# Fitting a minibinder to the helical face of an HPt domain

A surface that mixes hydrocarbon with charge poses a double problem: a binder has to cover the greasy side chains without stranding the charged ones away from water or a partner. The site here, on an HPt domain-containing protein from Croceibacter atlanticus, is such a surface, mostly helical and rich in acidic residues.

Target sequence: MYNLNDIKDIANGDQEFLRTLIKTFIVEVPPDANGLSEAVENGNAALAYQYAHKLKPNLKSFGLNLDFEIGVIENWSERKTEQENAAKASLAISSTIHKVIKSLREDYSL

Starting binder, 77 residues in three helices: MSREERKFQAPAELLKNSVLLRIAELEDAGELDPDALERVISEGIERGVEQLPERYRRRGRRALNRMVRRGVREERQ

Predicted complex (target, then binder):
């Protein structure tokens, strides 16, 4: 579901710092996923791009394997007739984020 | 990259992208000017520092200030 090898390497054995990185993900990522969904629903490809761009390093560093879905969002403004595909990608991103955060909270008592 | 910069790289990346998003929101509203830009950057860095553990805040402020300003500048060029 997630892979913290990159994050653990950064923390380098500092468990408080590791927990800080995880807490930051849990706090910051859900509002971004909501903002992405709203931008897609409103047809605002420019803002949707910026939300996806903001999410991308977090989703990669936690190993969530959402590169395809992020790419669909980022390229949406170049393909005006594909809002429905952006909506599907946004739903997949949100669903994965929800599951991962639930697992992170359980696994790290957060 | 120094050892200190490596520790703060992930927080800095997140904070940079948060600042870029806020800039885009101001541009969308027609409210971006040089003073608003500096305010968004400065306030974003302060917010990011406050999320760090207390013992890392001095070091983190120095690292985040440098890394975030560089990253925002590079992305906006």

Every structure, and every verdict on whether binding rises, falls or holds, comes from computation rather than measurement. Each design changes binder residues in the incumbent, the best design so far, and is compared with it.

## Helix 1 and its neighbours

Given Leu14→Pro + Asn17→Val, the model expects diminished binding. In helix 1, Leu14 rests on target Asn58 and Asn17 on target Lys54, but the variant has no reliable placement. Proline lacks the amide hydrogen a helix needs and valine is a poor helix former, so either could disturb this stretch.

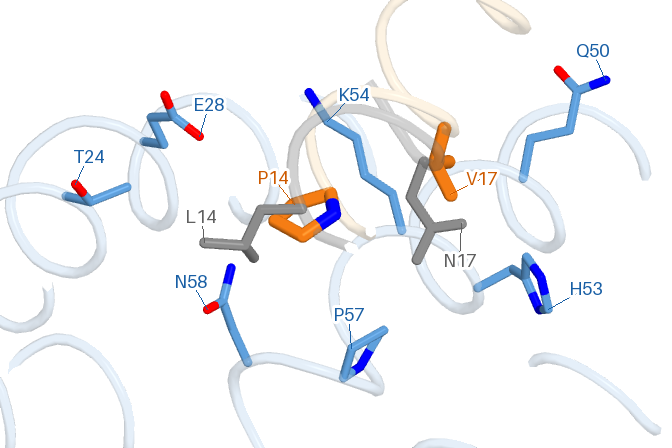
Leu14→Pro and Asn17→Val near target Lys54, Pro57 and Asn58, with old side chains gray, new ones orange and target residues blue. Dashes in these pictures mark polar contacts in a single prediction; the description keeps to bonds found in a majority of the models.

Under Leu14→Ser + Leu21→Tyr, predicted affinity goes down, and the binding geometry is uncertain. Serine offers less surface to target Asn58, while tyrosine brings a rigid ring to where Leu21 meets target Gln50 and Tyr51. Both leucines stay.

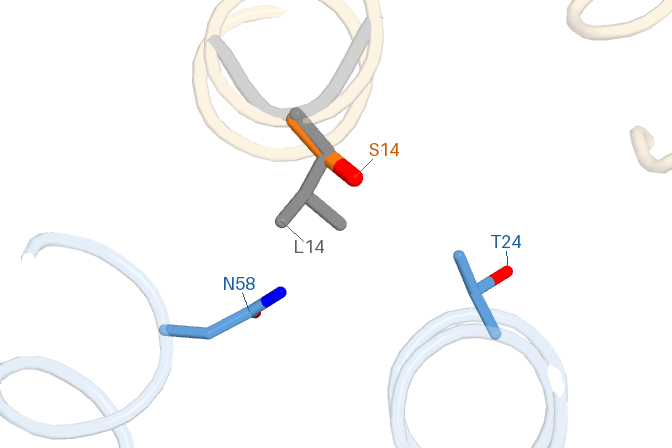
Leu14→Ser, overlaid on the earlier pose, with target Thr24 and Asn58.

Against the incumbent, Ala24→Glu + Glu75→Asp likely wins on binding by a wide margin. Position 24 still leans on target Gln50. In helix 3, the shorter acid gives up a hydrogen bond to target His53 and just grazes target Lys54.

Elsewhere, Leu15 settles on target Thr24 and Glu28, and Ser18 leaves target Lys54 to hydrogen-bond with target Glu28. Glu13 loses target Pro57, and Gln51 its bond to target Glu28. The gain may reflect this reseating of helix 1, though neither change can be credited alone. Both carry forward.

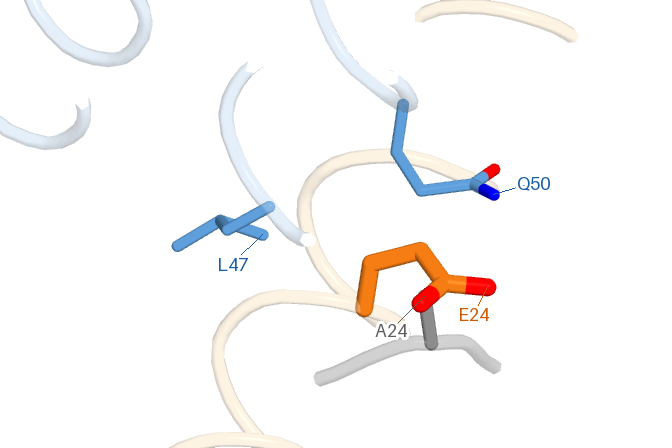
Ala24→Glu beside target Leu47 and Gln50.

Given Glu24→Gly + Gln51→Leu, expected binding is greatly diminished, with no dependable docking. Glycine removes the side chain lying on target Gln50 and may loosen helix 1. Gln51, in helix 2, had touched target Lys23 and made a backbone hydrogen bond with target Thr20.

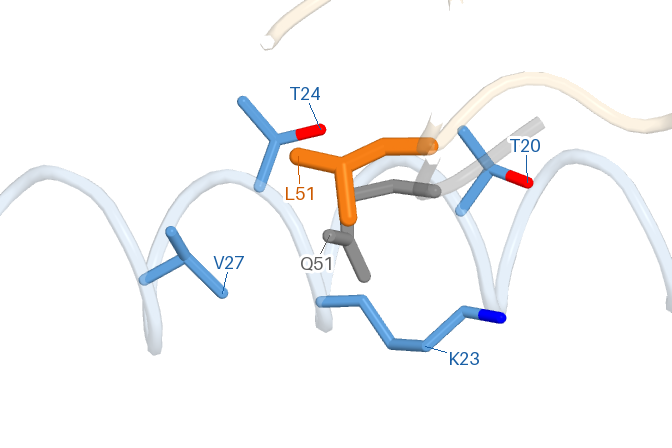
Gln51→Leu with target Thr20, Lys23, Thr24 and Val27.

Under Lys7→Glu + Glu25→Leu, computed affinity falls sharply and the model cannot place the binder. Lys7 had paired with target Asp14 and lain against target Phe17, so an acid there would probably be repelled. At the other end of helix 1, leucine cannot reproduce the hydrogen bond from Glu25 to target Tyr51.

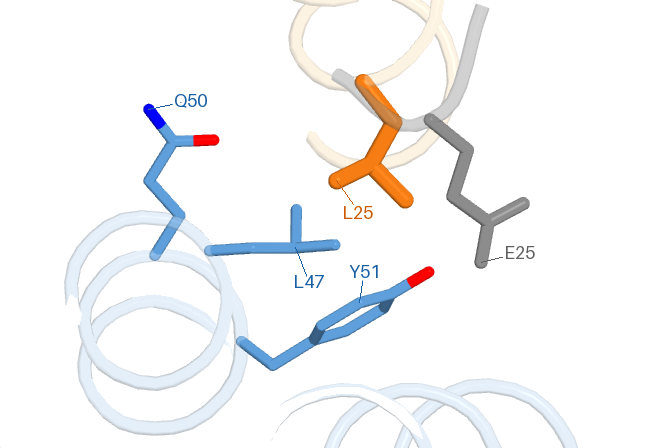
Glu25→Leu near target Leu47, Gln50 and Tyr51.

Leu15→Met + Glu24→Arg likely loses badly to the incumbent, and its orientation is unresolved. Methionine is more flexible than the leucine seated on target Thr24 and Glu28. Arginine reverses the charge beside target Gln50, perhaps uncomfortably close to target Lys54.

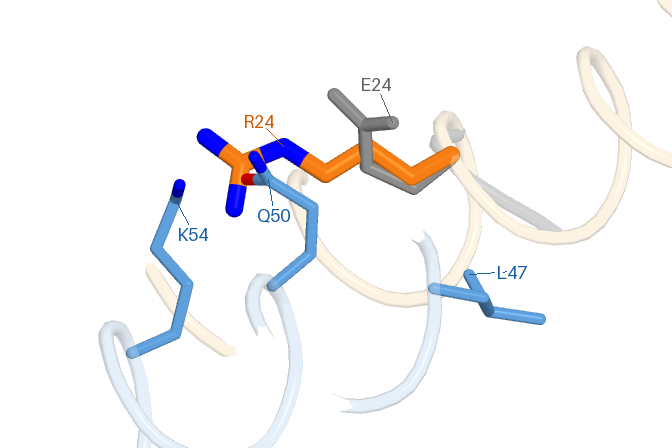
Glu24→Arg, overlaid on the earlier pose, with target Leu47, Gln50 and Lys54.

Given Phe8→Ile + Pro53→Lys, the model expects much poorer binding and finds no convincing complex. Isoleucine removes the helix 1 ring that meets target Phe17. Lysine might seem a natural partner for target Glu16, which loop residue Pro53 touches, but any such attraction fails to rescue the pair.

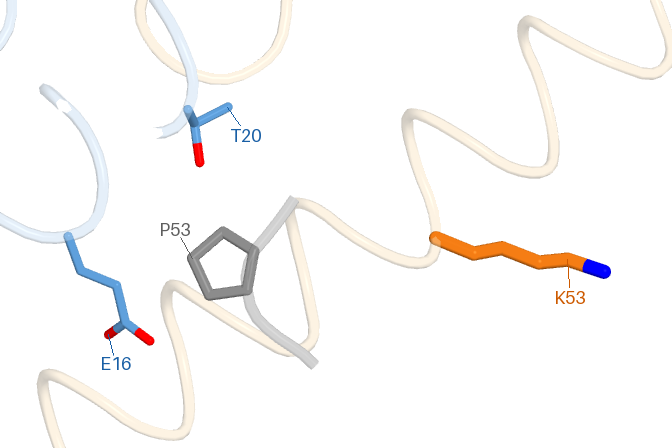
Pro53→Lys, overlaid on the earlier pose, with target Glu16 and Thr20.

Under Leu20→His, predicted affinity drops steeply. Both side chains lie against target Lys54, but a polar ring probably suits its hydrocarbon stem less well. Binder Lys16 also comes near that like charge, and Leu15 lifts off target Thr24. A new salt bridge from Asp75 to target Lys54 does not compensate.

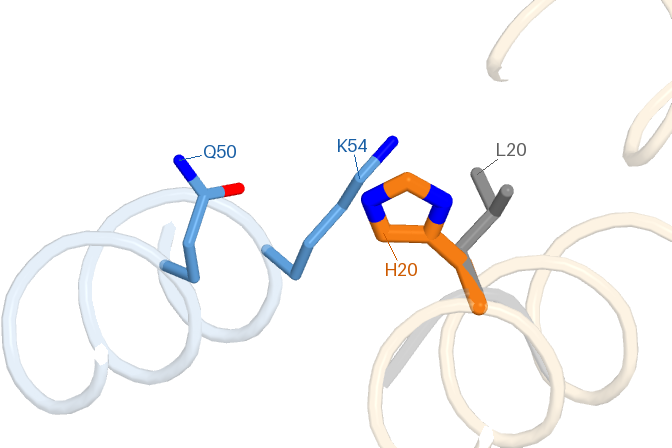
Leu20→His beside target Gln50 and Lys54.

## The loop and the acidic patch

Against the incumbent, Leu21→Phe + Arg55→Gln likely loses heavily, with no trustworthy arrangement of the chains. Leu21 fits among target Asp32, Gln50, Tyr51 and Lys54, where a ring may be too bulky. Early in helix 3, neutral glutamine cannot keep the salt bridge from Arg55 to target Glu16.

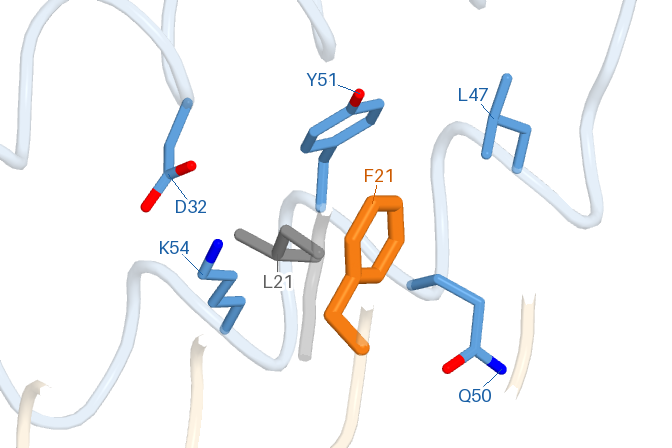
Leu21→Phe among target Asp32, Leu47, Gln50, Tyr51 and Lys54.

Given Gln51→Leu + Arg55→Lys, expected binding is diminished. Leucine keeps the backbone bond with target Thr20 and extends its packing from target Lys23 to Thr24 and Val27. Lysine still pairs with target Glu16, and Tyr56 gains a hydrogen bond to target Asp14. Leu15, however, loses target Thr24, so the new leucine may be competing for that spot. More contacts need not mean a better design.

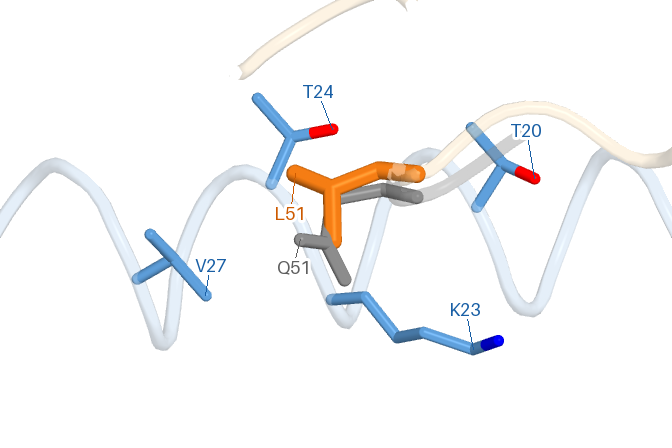
Gln51→Leu against target Thr20, Lys23, Thr24 and Val27.

Under Glu24→Ala + Pro53→Ser, computed affinity goes up. The restored alanine still touches target Gln50, so that contact needs no acid. Serine stays against target Glu16 and adds a hydrogen bond that proline cannot donate. Nearby, Arg55 gains a salt bridge and Tyr56 a hydrogen bond, both to target Asp14. This polar network is a plausible cause, although the changes are not separated. Both enter the incumbent.

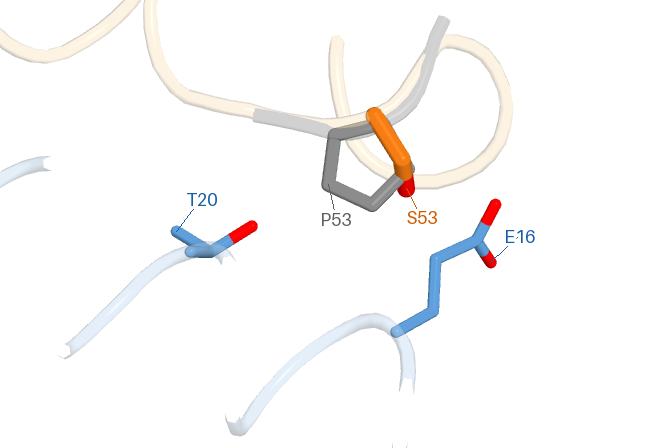
Pro53→Ser with target Glu16 and Thr20.

Lys7→Arg likely loses to the new incumbent by a large margin. Like lysine, arginine bridges to target Asp14 and lies on target Phe17. The contacts do not explain the drop, but charge alone is evidently not enough.

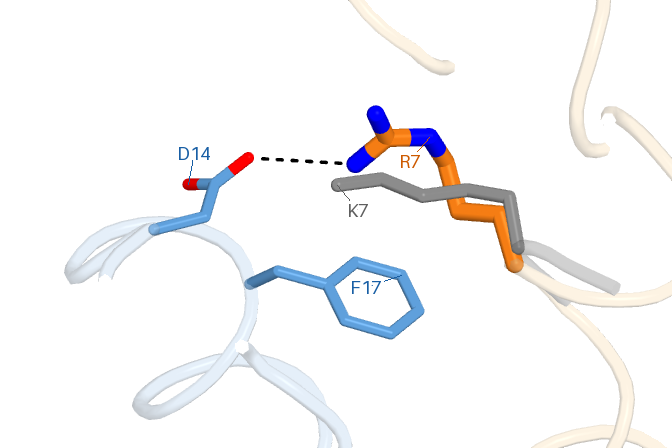
Lys7→Arg beside target Asp14 and Phe17.

Given Arg47→Gln + Tyr56→His, the model expects far weaker binding and cannot settle on a placement. Helix 2 gives up the charge that pairs with target Glu28. In helix 3, histidine may be too short to hydrogen-bond with target Asp14 while covering target Phe17, as tyrosine does.

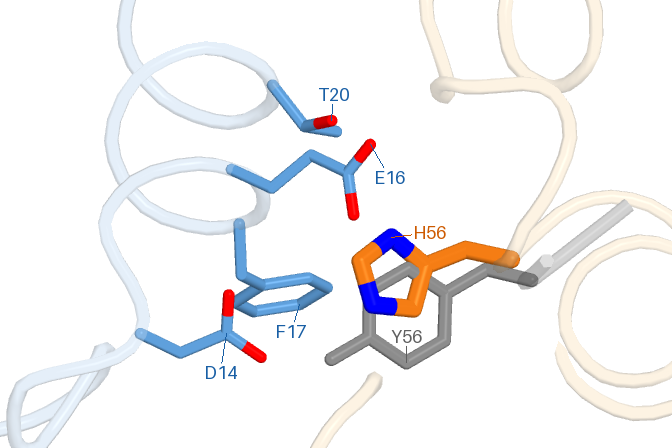
Tyr56→His, overlaid on the earlier pose, with target Asp14, Glu16, Phe17 and Thr20.

Under Ser53→Ala + Arg55→Tyr, predicted affinity plunges and the docking becomes unreliable. Alanine lacks the hydroxyl that bonds to target Glu16, and tyrosine lacks the charge that bridges target Asp14 and Glu16. Together they probably leave this acidic patch short of partners.

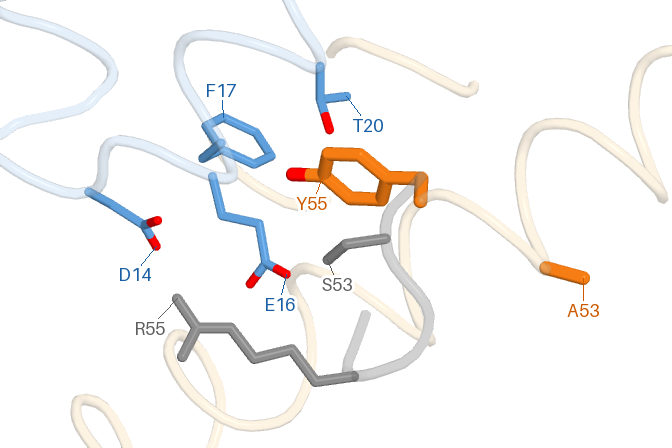
Ser53→Ala and Arg55→Tyr, overlaid on the earlier pose, with target Asp14, Glu16, Phe17 and Thr20.

## Around the target's Phe17

Against the incumbent, Pro11→Leu likely wins on binding. Proline touches target Phe17 and Leu21; leucine keeps both and reaches target Thr20 and Thr24. Lys7 adds packing against target Ala11 and Asp14, and Leu14 now meets target Leu21. Leucine probably fills this nonpolar patch better while making helix 1 more regular. The change is kept.

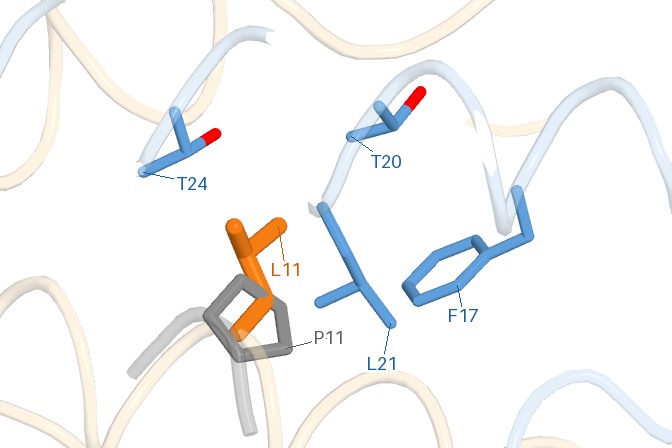
Pro11→Leu against target Phe17, Thr20, Leu21 and Thr24.

Given Arg55→Leu, expected binding is severely diminished, and no credible complex emerges. A hydrocarbon side chain cannot replace the salt bridges to target Asp14 and Glu16. Made alone, this change is the clearest sign that position 55 needs its positive charge.

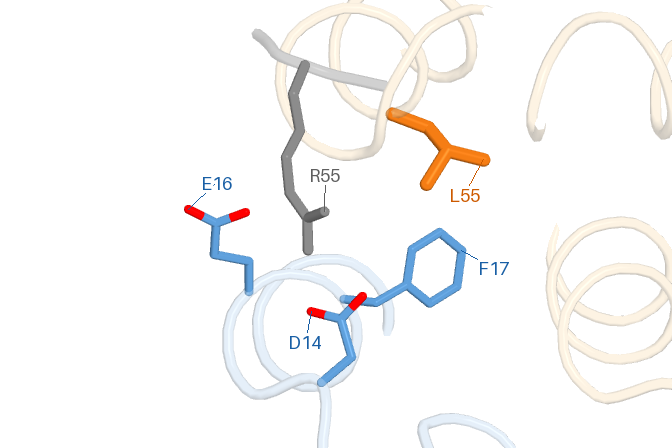
Arg55→Leu, overlaid on the earlier pose, with target Asp14, Glu16 and Phe17.

Under Tyr56→Arg, computed affinity holds about steady. Arginine stays on target Phe17 and trades the hydrogen bond to target Asp14 for salt bridges to that residue and target Glu16, while Leu52 also packs against the ring. But Arg55 loses target Asp14, and binder Glu4 approaches that like charge. Gains and losses appear to cancel, and Tyr56 stays.

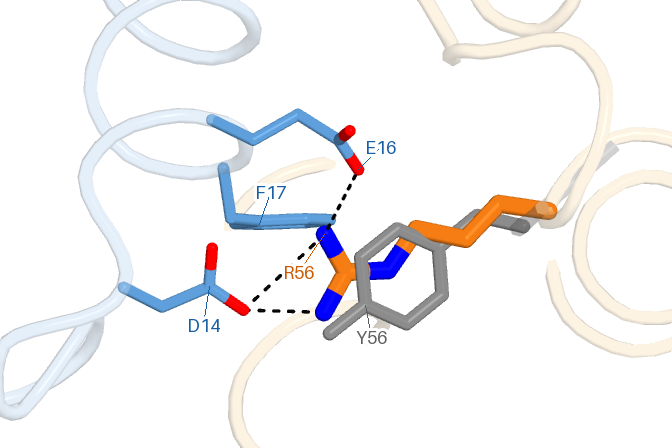
Tyr56→Arg with target Asp14, Glu16 and Phe17.

Leu52→Ile likely ties with the incumbent. This loop leucine only brushes target Phe17 and Thr20, and isoleucine brushes just the threonine. Binder Leu14 also loses target Leu21, at little apparent cost. The position seems peripheral, and Leu52 remains.

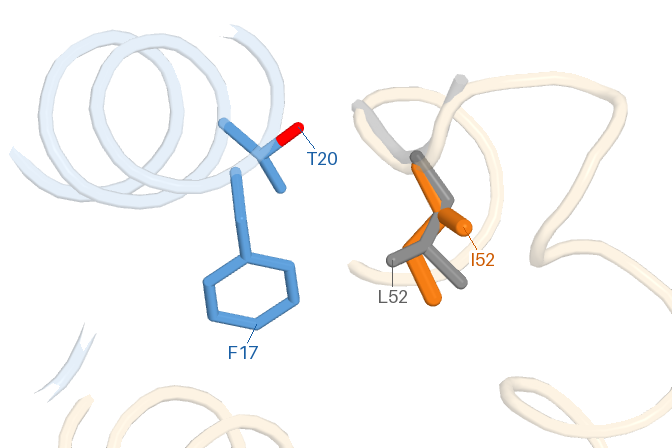
Leu52→Ile near target Phe17 and Thr20.

Given Arg3→Leu + Ala10→Phe, the model expects much weaker binding. Early in helix 1, a hydrogen bond to target Asn12 becomes simple packing. Where alanine touched only target Ile10, phenylalanine also reaches target Ile7, Leu21 and Ser61, and the binder shifts.

Glu13 and Leu14 gain target Pro57, and Asn17 bonds to the backbone of target His53. But Phe8 leaves target Phe17, and Leu11 leaves target Thr20 and Leu21. The added ring may be prying the helix away from its better contacts.

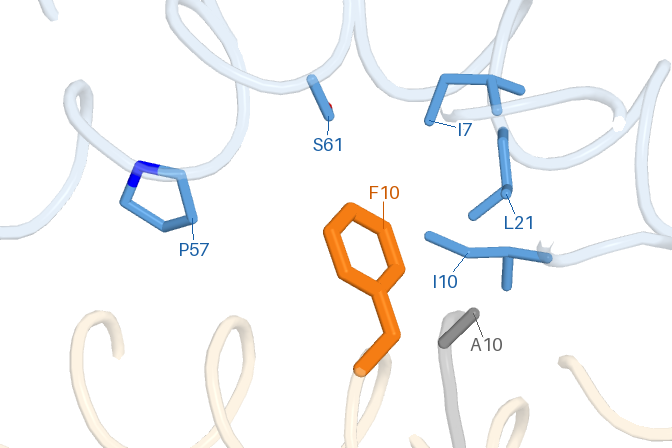
Ala10→Phe among target Ile7, Ile10, Leu21, Pro57 and Ser61.

## What the target asks of a binder

The best design carries Pro11→Leu + Pro53→Ser + Glu75→Asp. It is predicted to bind far better than the start, through a confidently modelled interface.

Final sequence: MSREERKFQALAELLKNSVLLRIAELEDAGELDPDALERVISEGIERGVEQLSERYRRRGRRALNRMVRRGVREDRQ

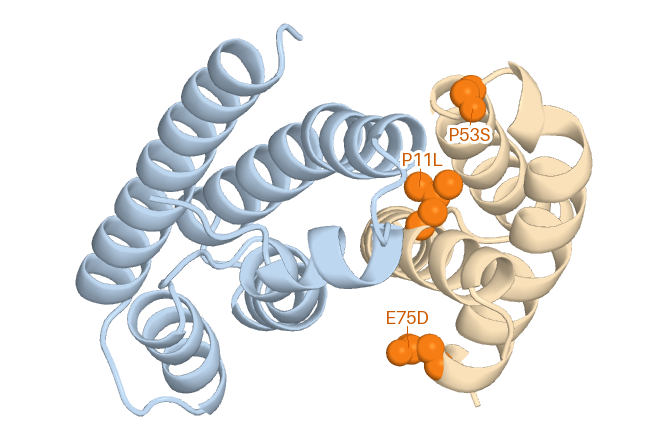
The final complex, with the target pale blue, the binder pale orange and side chains that differ from the start as orange spheres.

The predictions favor a nonpolar stripe along helix 1. Phe8 and Leu11 cover target Phe17, with Leu11 also reaching target Leu21; Leu14 and Leu15 meet target Thr24; and Leu20 and Leu21 lie against target Lys54. Single changes support leucine at 11 and 20, while evidence for the others comes from pairs.

Around that stripe they favor specific polar partners. Target Asp14 and Glu16 are served by lysine at 7, arginine at 55, a small hydrogen-bond donor at 53, and tyrosine or arginine at 56. The final model also pairs Arg47 with target Glu28, Glu25 with target Tyr51 and Asp75 with target Lys54. Alanine suffices at 24, and position 52 accepts leucine or isoleucine.

They disfavor an uncharged residue at 55, histidine at 20 and even the conservative arginine at 7. Less certainly, they argue against proline or glycine within helix 1 and large rings at 10 or 21. New contacts appear most useful when they leave the existing packing and salt bridges in place.